# Designing a minibinder for a DUF4352 domain

How can a small helical protein grip a surface where greasy side chains sit among charged ones? This site, on a DUF4352 domain-containing protein from Actinomycetota, mixes isoleucines, leucines and aromatic rings with arginines and a glutamate. A binder must cover the former while leaving the latter with water or a polar partner.

Target sequence: MLDGTIKRAAGLGRPLVLRSARPGVRLRVTPLSFVDPAPGSTYFQPIAINRFVAIRVELVNVGSALYVDTTSNGARIDAGSRLRRALILDAAEPGLSRPQLRPGQRKTGSLSFEIPKSARVQSFRLTLDSGFGPETGVWTFSR

Starting binder: EEEEESEEEEEEEELRETINLIFRILEEMGASESDKKKAAKFLSKAKDIEELEAILKDLAKEGFKGAEAILRLVKEQ

The two are predicted to dock like this:
């Protein structure tokens, strides 16, 4: 994993602005709340020893160029044993899916994860460009 | 006794990781939300990798976009 510049915040509600490697793309990212446990769906449930957790996040394109990416590809959660990559399927609706945001546009949605039932979410991190972007935001939690 | 439960959990995790990989590939290919929901319904029926591959083969025969390429990638795993 190539984590260029690390930007840090403590807690929910704290925005960080992350750059993409693509010129003019800057995304303001604000984790807003947890859904813990997240319910999943009829055909999408955690295995017996795990639970779903979702983080509701606001994205705002504060740059000058179009943002298009599957945001979950660069999203990870630290729950103790190892970083867990976000799921593609949503465990709490609505999901972020593959947002397409012109300058000034915003979207709020969830990023979903599967972690052990006993684990605590210690941090959430996001890197644009499916994880290859030059900046990684890290939000720590005292939960 | 406990070892058998641990092996079942590992097999279940491998199946889960494979299903997650399948959905990541579908997303990269531009699958619609409807397509992803359909795939979730059928793939949730698999209890192991062999069943998962059989389901993918059936989806490919029915013309589900990308199922053949996904099957190939899963077999290389």
């Amino acid at each position: 994993m190539l984590d260029g510049t690390i930007k840090r915040a403590a807690g929910l509600g704290r925005p960080l602005v992350l750059r993409s490697a693509r010129p003019g793309v800057r995304l303001r990212v604000t984790p807003l709340s947890f859904v813990d446990p997240a319910p999943g769906s009829t055909y999408f449930q955690p295995i017996a020893i795990n639970r779903f957790v979702a983080i509701r996040v606001e994205l705002v394109n504060v740059g000058s160029a179009l943002y298009v990416d599957t945001t979950s590809n660069g999203a990870r959660i630290d729950a103790g044993s190892r970083l867990r990559r976000a799921l593609i399927l949503d465990a709490a609706e609505p999901g972020l899916s593959r947002p397409q945001l012109r300058p000034g546009q915003r979207k709020t949605g969830s990023l979903s994860f599967e972690i052990p039932k006993s684990a605590r979410v210690q941090s959430f991190r996001l890197t644009l460009d499916s994880g290859f972007g030059p900046e990684t935001g890290v939000w720590t939690f005292s939960r | 006794e406990e070892e058998e439960e641990s092996e079942e959990e590992e097999e279940e995790e491998e199946l889960r990781e494979t299903i997650n990989l399948i959905f990541r590939i579908l997303e990269e290919m531009g699958a619609s939300e409807s397509d992803k929901k359909k795939a979730a319904k059928f793939l949730s029926k698999a209890k192991d990798i062999e069943e998962l591959e059989a389901i993918l083969k059936d989806l490919a025969k029915e013309g589900f976009k990308g199922a053949e390429a996904i099957l190939r990638l899963v077999k290389e795993q």

Every structure and binding outcome here is a computed prediction, not a measurement. Each design edits the template, meaning the best binder so far, and is compared with it.

## Along helix 1

Q: Is the design with Glu13→Asp and Glu28→Lys predicted to bind worse than the template?

A: Yes, it is worse, and no reliable binding arrangement emerges. The binder's Glu13 had rested against target Ile47 and hydrogen-bonded to target Asn50, while Glu28 had no stable partner. Aspartate's shorter reach or the reversed charge could be responsible.

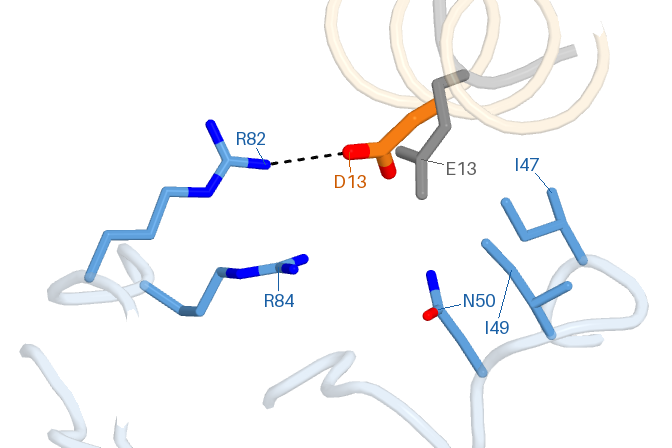
Glu13→Asp near target Ile47, Ile49 and Asn50, with the old side chain gray, the new one orange and target residues blue. Each close-up shows one of several predicted models, with close polar atoms joined by dashes; the description keeps to bonds found in a majority of the models.

Q: If Arg16→Phe and Phe23→Asn were built together, would they beat the template?

A: Probably not; the design is expected to fall short. Arg16 had formed a salt bridge with target Glu114, hydrogen-bonded to the Gln45 backbone and leaned on Ile47. Phe23 had covered target Ile88 and Leu89. The edits remove a charge pair and a greasy contact at once, and no dependable complex results.

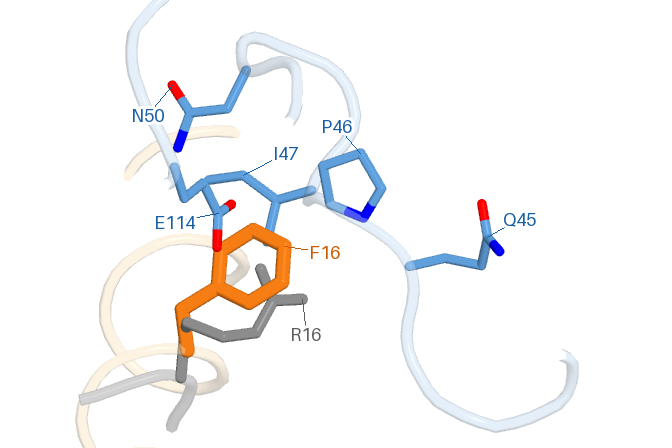
Arg16→Phe, laid onto the earlier pose, near target Gln45, Ile47 and Glu114.

Q: Pick the word for predicted binding with Arg24→Asp: stronger or weaker?

A: Weaker, with no trustworthy pose. Arg24 sits near the like-charged target Arg85, so an acid looks attractive. But it also lies against target Arg85 and Ile88 and hydrogen-bonds to Asn73 and the Ala86 backbone, a span that aspartate probably cannot cover.

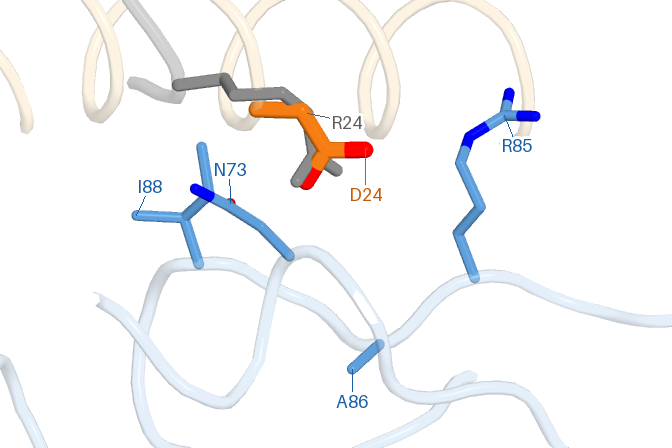
Arg24→Asp near target Asn73, Arg85, Ala86 and Ile88.

Q: Does Asn20→His worsen predicted binding?

A: No, it improves it. Asn20 only grazed target Leu87, whereas histidine settles against it and hydrogen-bonds to target Glu114. A polar ring seems suited to this boundary between grease and charge, even though the binder's Glu13 loses contact with target Ile47. His20 joins the template.

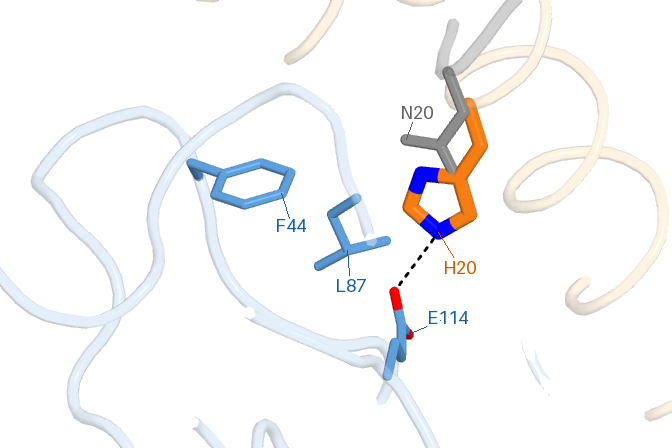
Asn20→His near target Phe44, Leu87 and Glu114.

Q: Would a design with His20→Tyr and Lys41→Leu outdo the template?

A: Probably not; it is predicted to fall far short and finds no convincing pose. Tyrosine may be too long to reproduce histidine's fit with target Leu87 and Glu114. However, helix 2's Lys41, which lay against target Tyr43, changes too, so the blame is uncertain.

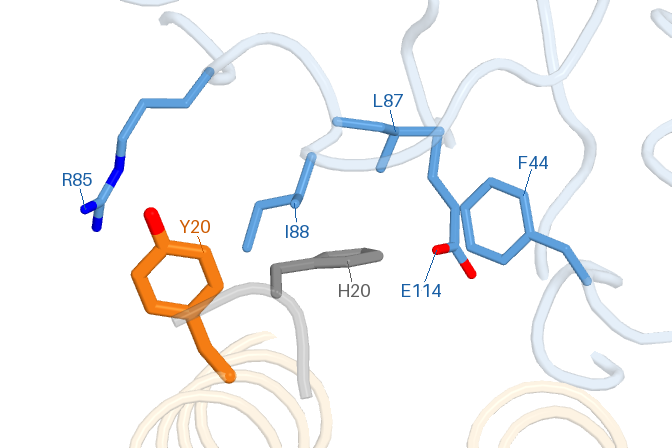
His20→Tyr near target Phe44, Leu87 and Glu114.

## The Thr70 and Ile88 patch, and helix 2

Q: With Glu27→His, is modelled binding stronger or weaker?

A: Stronger, and the edit is kept. Like glutamate, histidine hydrogen-bonds to target Thr70 and nestles against Thr70 and Ile88. The binder's Glu28 also gains a hydrogen bond to Thr70. A largely neutral ring may be easier to bury beside isoleucine than a carboxylate.

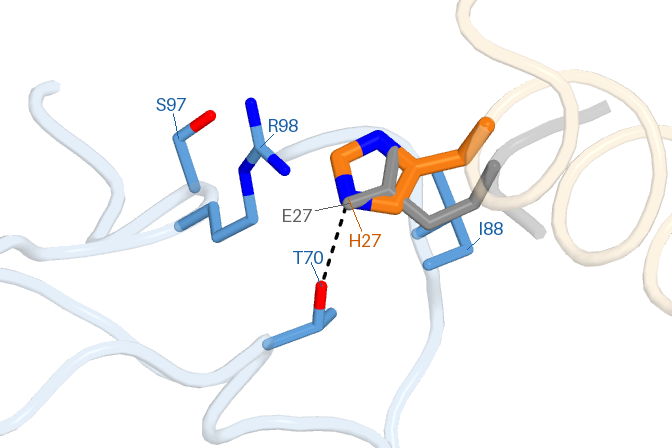
Glu27→His near target Thr70 and Ile88.

Q: Is the design with Glu28→Asp and Lys41→Phe expected to bind worse?

A: Yes, far worse. Glu28 had hydrogen-bonded to target Thr70 and Asn73, but aspartate merely brushes Asn73. The binder's Phe23 also loses target Ile88. Phe41 keeps lysine's contact with target Tyr43, so the shortened acid is the likelier culprit.

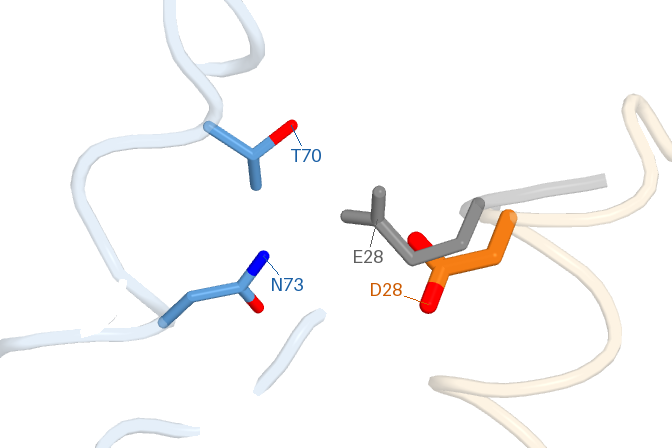
Glu28→Asp near target Thr70 and Asn73.

Q: Assuming Phe23→Leu and Lys41→Phe were combined, would they beat the template?

A: Most likely, yes, and both carry forward. Leu23 touches target Ile88 and Leu89 more lightly than phenylalanine did, while Phe41 offers target Tyr43 an aromatic partner. The binder's Arg24 gains a hydrogen bond to target Ser72, and Glu28 loses its bond to Thr70. Neither edit is isolated, but Phe41 is evidently acceptable in this company.

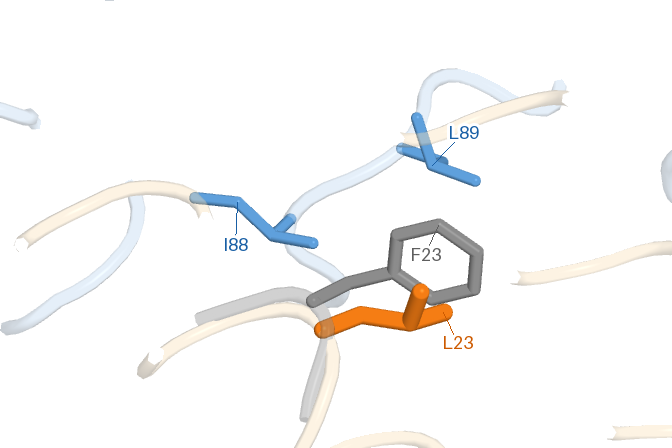
Phe23→Leu near target Ile88 and Leu89.

Q: Take Glu17→Tyr, Arg24→Tyr, His27→Ile and Lys37→Leu together: stronger or weaker?

A: Much weaker in the prediction, with the binder docked differently. Tyr17 meets target Arg85 and Ile88, Tyr24 meets Ile88 and Leu89, and Leu37 meets Tyr43. Gone are Arg24's hydrogen bonds and His27's bond to target Thr70, with Ile27 only skimming Leu89. The new greasy contacts apparently fail to compensate.

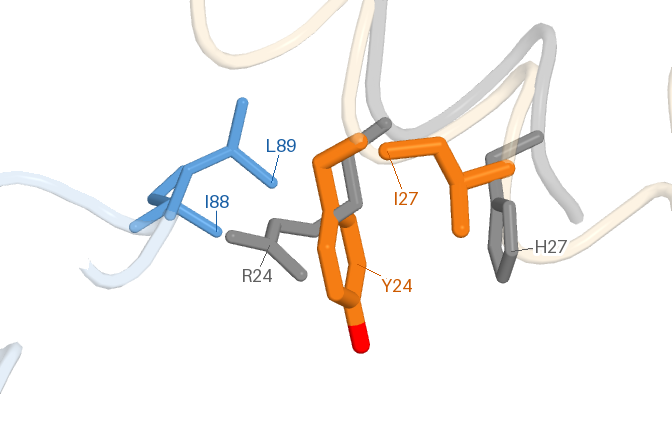
Arg24→Tyr and His27→Ile near target Ile88 and Leu89, with the old binder laid onto the new pose.

## From the N-terminus through helix 1

Q: Is the Glu9→Gln design predicted to be worse?

A: No, it is equivalent, so Glu9 stays. Both side chains rest on target Ile49, suggesting that this contact uses their shared carbon stem and not the charge.

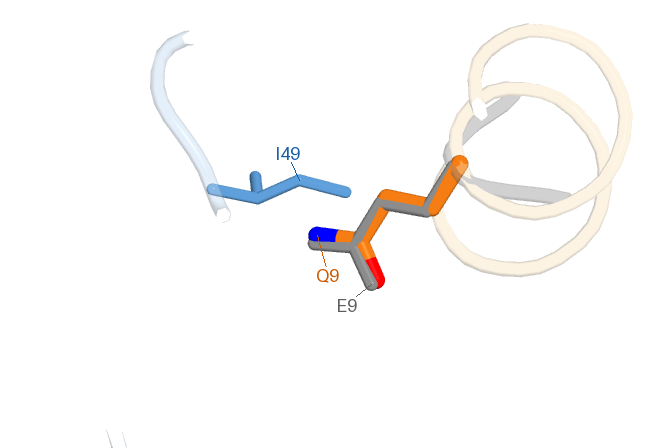
Glu9→Gln beside target Ile49.

Q: Would Arg24→Tyr alone beat the template?

A: Probably not; it is expected to fall well short. Arginine's hydrogen bonds to target Ser72, Asn73 and the Ala86 backbone vanish, and tyrosine makes only glancing contact with Asn73, Arg85 and Ile88. The binder's His27 also loses its bond to target Thr70. Lys37 picks up target Leu89, apparently a poor exchange.

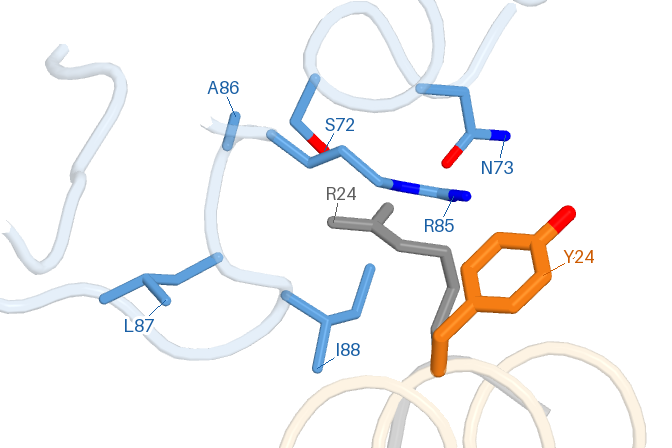
Arg24→Tyr near target Ser72, Asn73, Arg85, Ala86 and Ile88.

Q: What about Glu5→Tyr, Glu13→Ala, Ile19→Val and Arg24→Tyr together: stronger or weaker?

A: Stronger in the prediction, and all four enter the template. The pose shifts. Position 5, previously unengaged, now lays its ring against target Ile49 and Pro116 and hydrogen-bonds to Asn50. Ala13 gives up glutamate's links to target Asn50 and Arg84, but the binder's Glu4 now pairs with Arg84 and touches Pro116, and Glu12 reaches Ile49.

Position 19 remains out of contact, and Tyr24 hardly engages. Since Arg24→Tyr alone was harmful, the other edits presumably outweigh or relieve its cost, plausibly through the new N-terminal contacts.

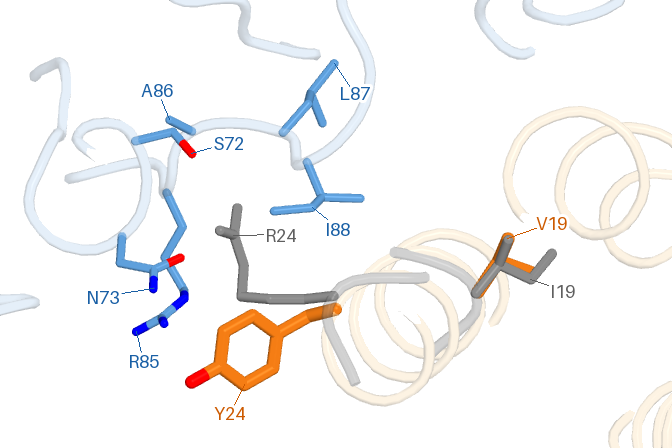
Arg24→Tyr and Ile19→Val, with target Ser72, Asn73, Arg85 and Ile88.

Q: Is predicted binding worse with Glu12→His, Arg16→Val, Leu23→Met and His27→Leu?

A: Yes, much worse, without a credible pose. Glu12 had lain across target Ile47 and Ile49, and Leu23 lightly touched Ile88 and Leu89. Valine cannot supply Arg16's bonds to target Glu114 and Gln45, nor leucine His27's bond to Thr70. Those polar losses are plausible causes, though four edits blur the picture.

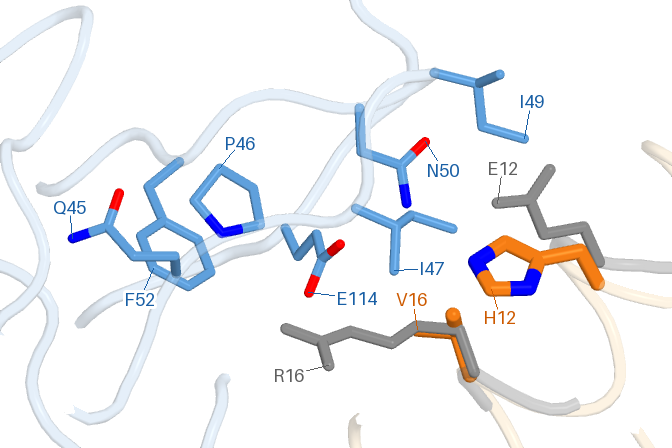
Arg16→Val and Glu12→His, laid onto the earlier pose, near target Gln45, Ile47, Ile49 and Glu114.

## Around the rest of the binder

Q: If Ser44→Gly were built, would it beat the template?

A: Probably not; they are predicted to be even, and Ser44 stays. In the current pose, neither residue at this helix 2 position keeps hold of the target.

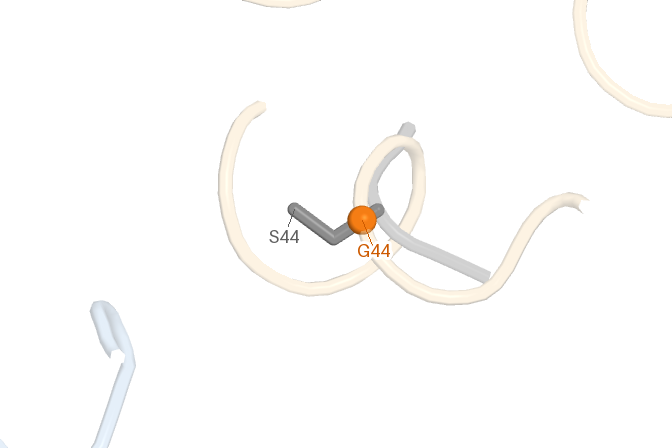
Ser44→Gly, with no target residue close enough to draw.

Q: Choose the word for expected binding with Glu1→Ser: stronger or weaker?

A: Neither; about equal, so the template stands. The terminal glutamate had no lasting contact, and serine's faint touch on target Ser81 seems too little to matter.

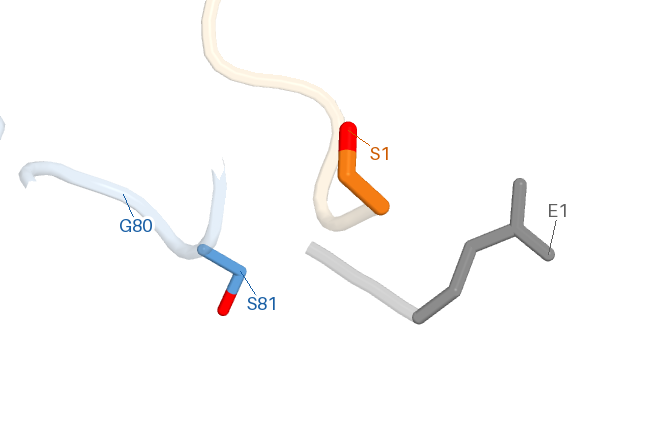
Glu1→Ser near target Gly80 and Ser81, with the old binder laid onto the new pose.

Q: Is the design with Ile70→Ala and Glu76→Lys predicted to be worse?

A: No, it is better, and both edits are kept. Neither binder position, in helix 4 and the tail respectively, engages the target before or after. Elsewhere, Tyr24 now sits against target Ile88 and His27 against target Thr70. The effect is presumably indirect, and the contacts do not reveal its cause.

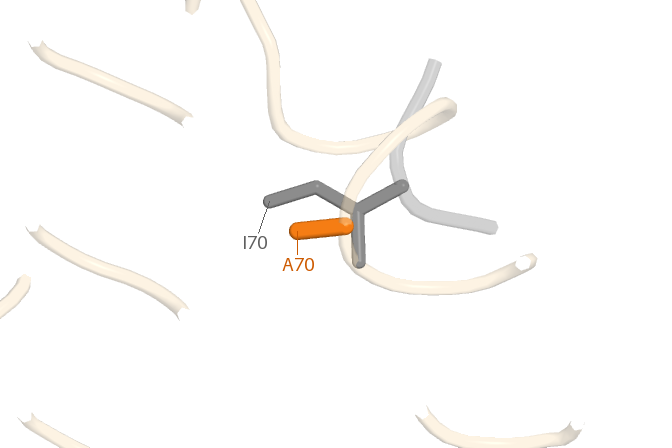
Ile70→Ala, with no target residue close enough to draw.

Q: Would Leu21→Asp with Lys36→Ile beat the template?

A: Probably not; they come out even in the prediction, and neither is kept. Asp21 forms a salt bridge with target Arg85 where leucine had no partner, and Ile36 firms up lysine's light contact with target Leu89. The binder's Glu4, Glu17 and Tyr24 also gain polar links to target Ser81, Arg82 and Ser72, respectively. More contacts need not help, perhaps because exposed polar groups are already well served by water.

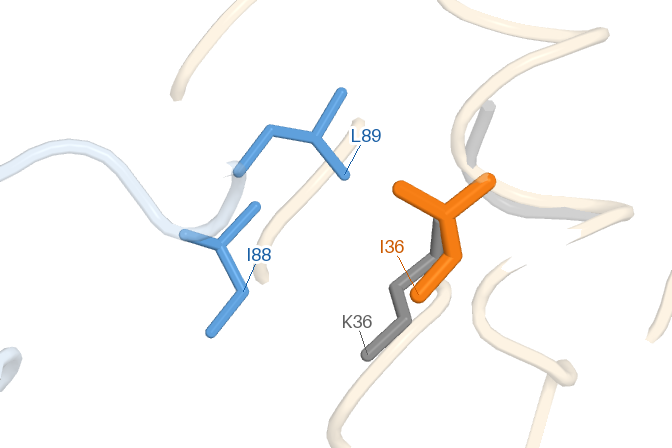
Lys36→Ile near target Ile88 and Leu89.

## What this target wants

The best design is the template that gained Ala70 and Lys76. It has a confidently modelled interface and is predicted to bind far better than the starting binder.

Final binder: EEEEYSEEEEEEAELRETVHLILYILHEMGASESDKKKAAFFLSKAKDIEELEAILKDLAKEGFKGAEAALRLVKKQ

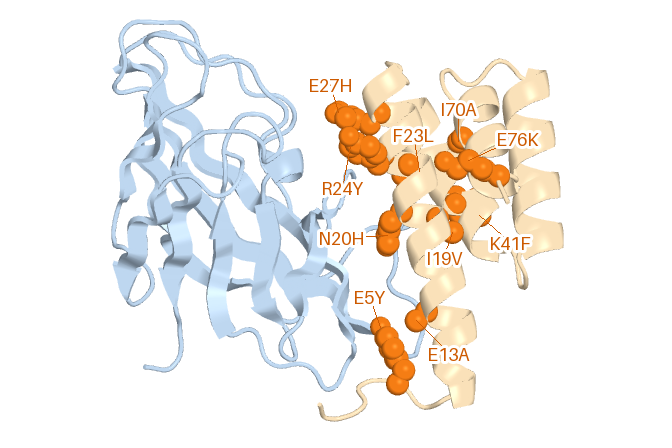
The whole final complex, target pale blue and binder pale orange, with side chains that differ from the start as orange spheres.

The predictions favor a binder whose key side chains combine packing with a polar bond. In helix 1, Arg16 covers target Ile47 while bonding to Glu114 and the Gln45 backbone. His20 meets target Phe44, Leu87 and Glu114, and His27 meets Thr70 and Ile88. Both histidines help as single edits.

At the N-terminal end, the favored arrangement puts Tyr5 against target Ile49, Pro116 and Asn50, an acid at position 4 beside target Arg84, and the carbon stems of positions 9 and 12 on target Ile49. Further along, Glu28 reaches target Asn73, while helix 2 sets Ala40 against target Phe44 and Phe41 against target Tyr43.

The predictions discourage replacing Arg16, His20 or His27 with greasier residues and shortening Glu28, although that evidence comes from combined edits. At position 24, they disfavor swapping arginine alone for aspartate or tyrosine; tyrosine succeeds only alongside the edits that reshape the N-terminal contacts.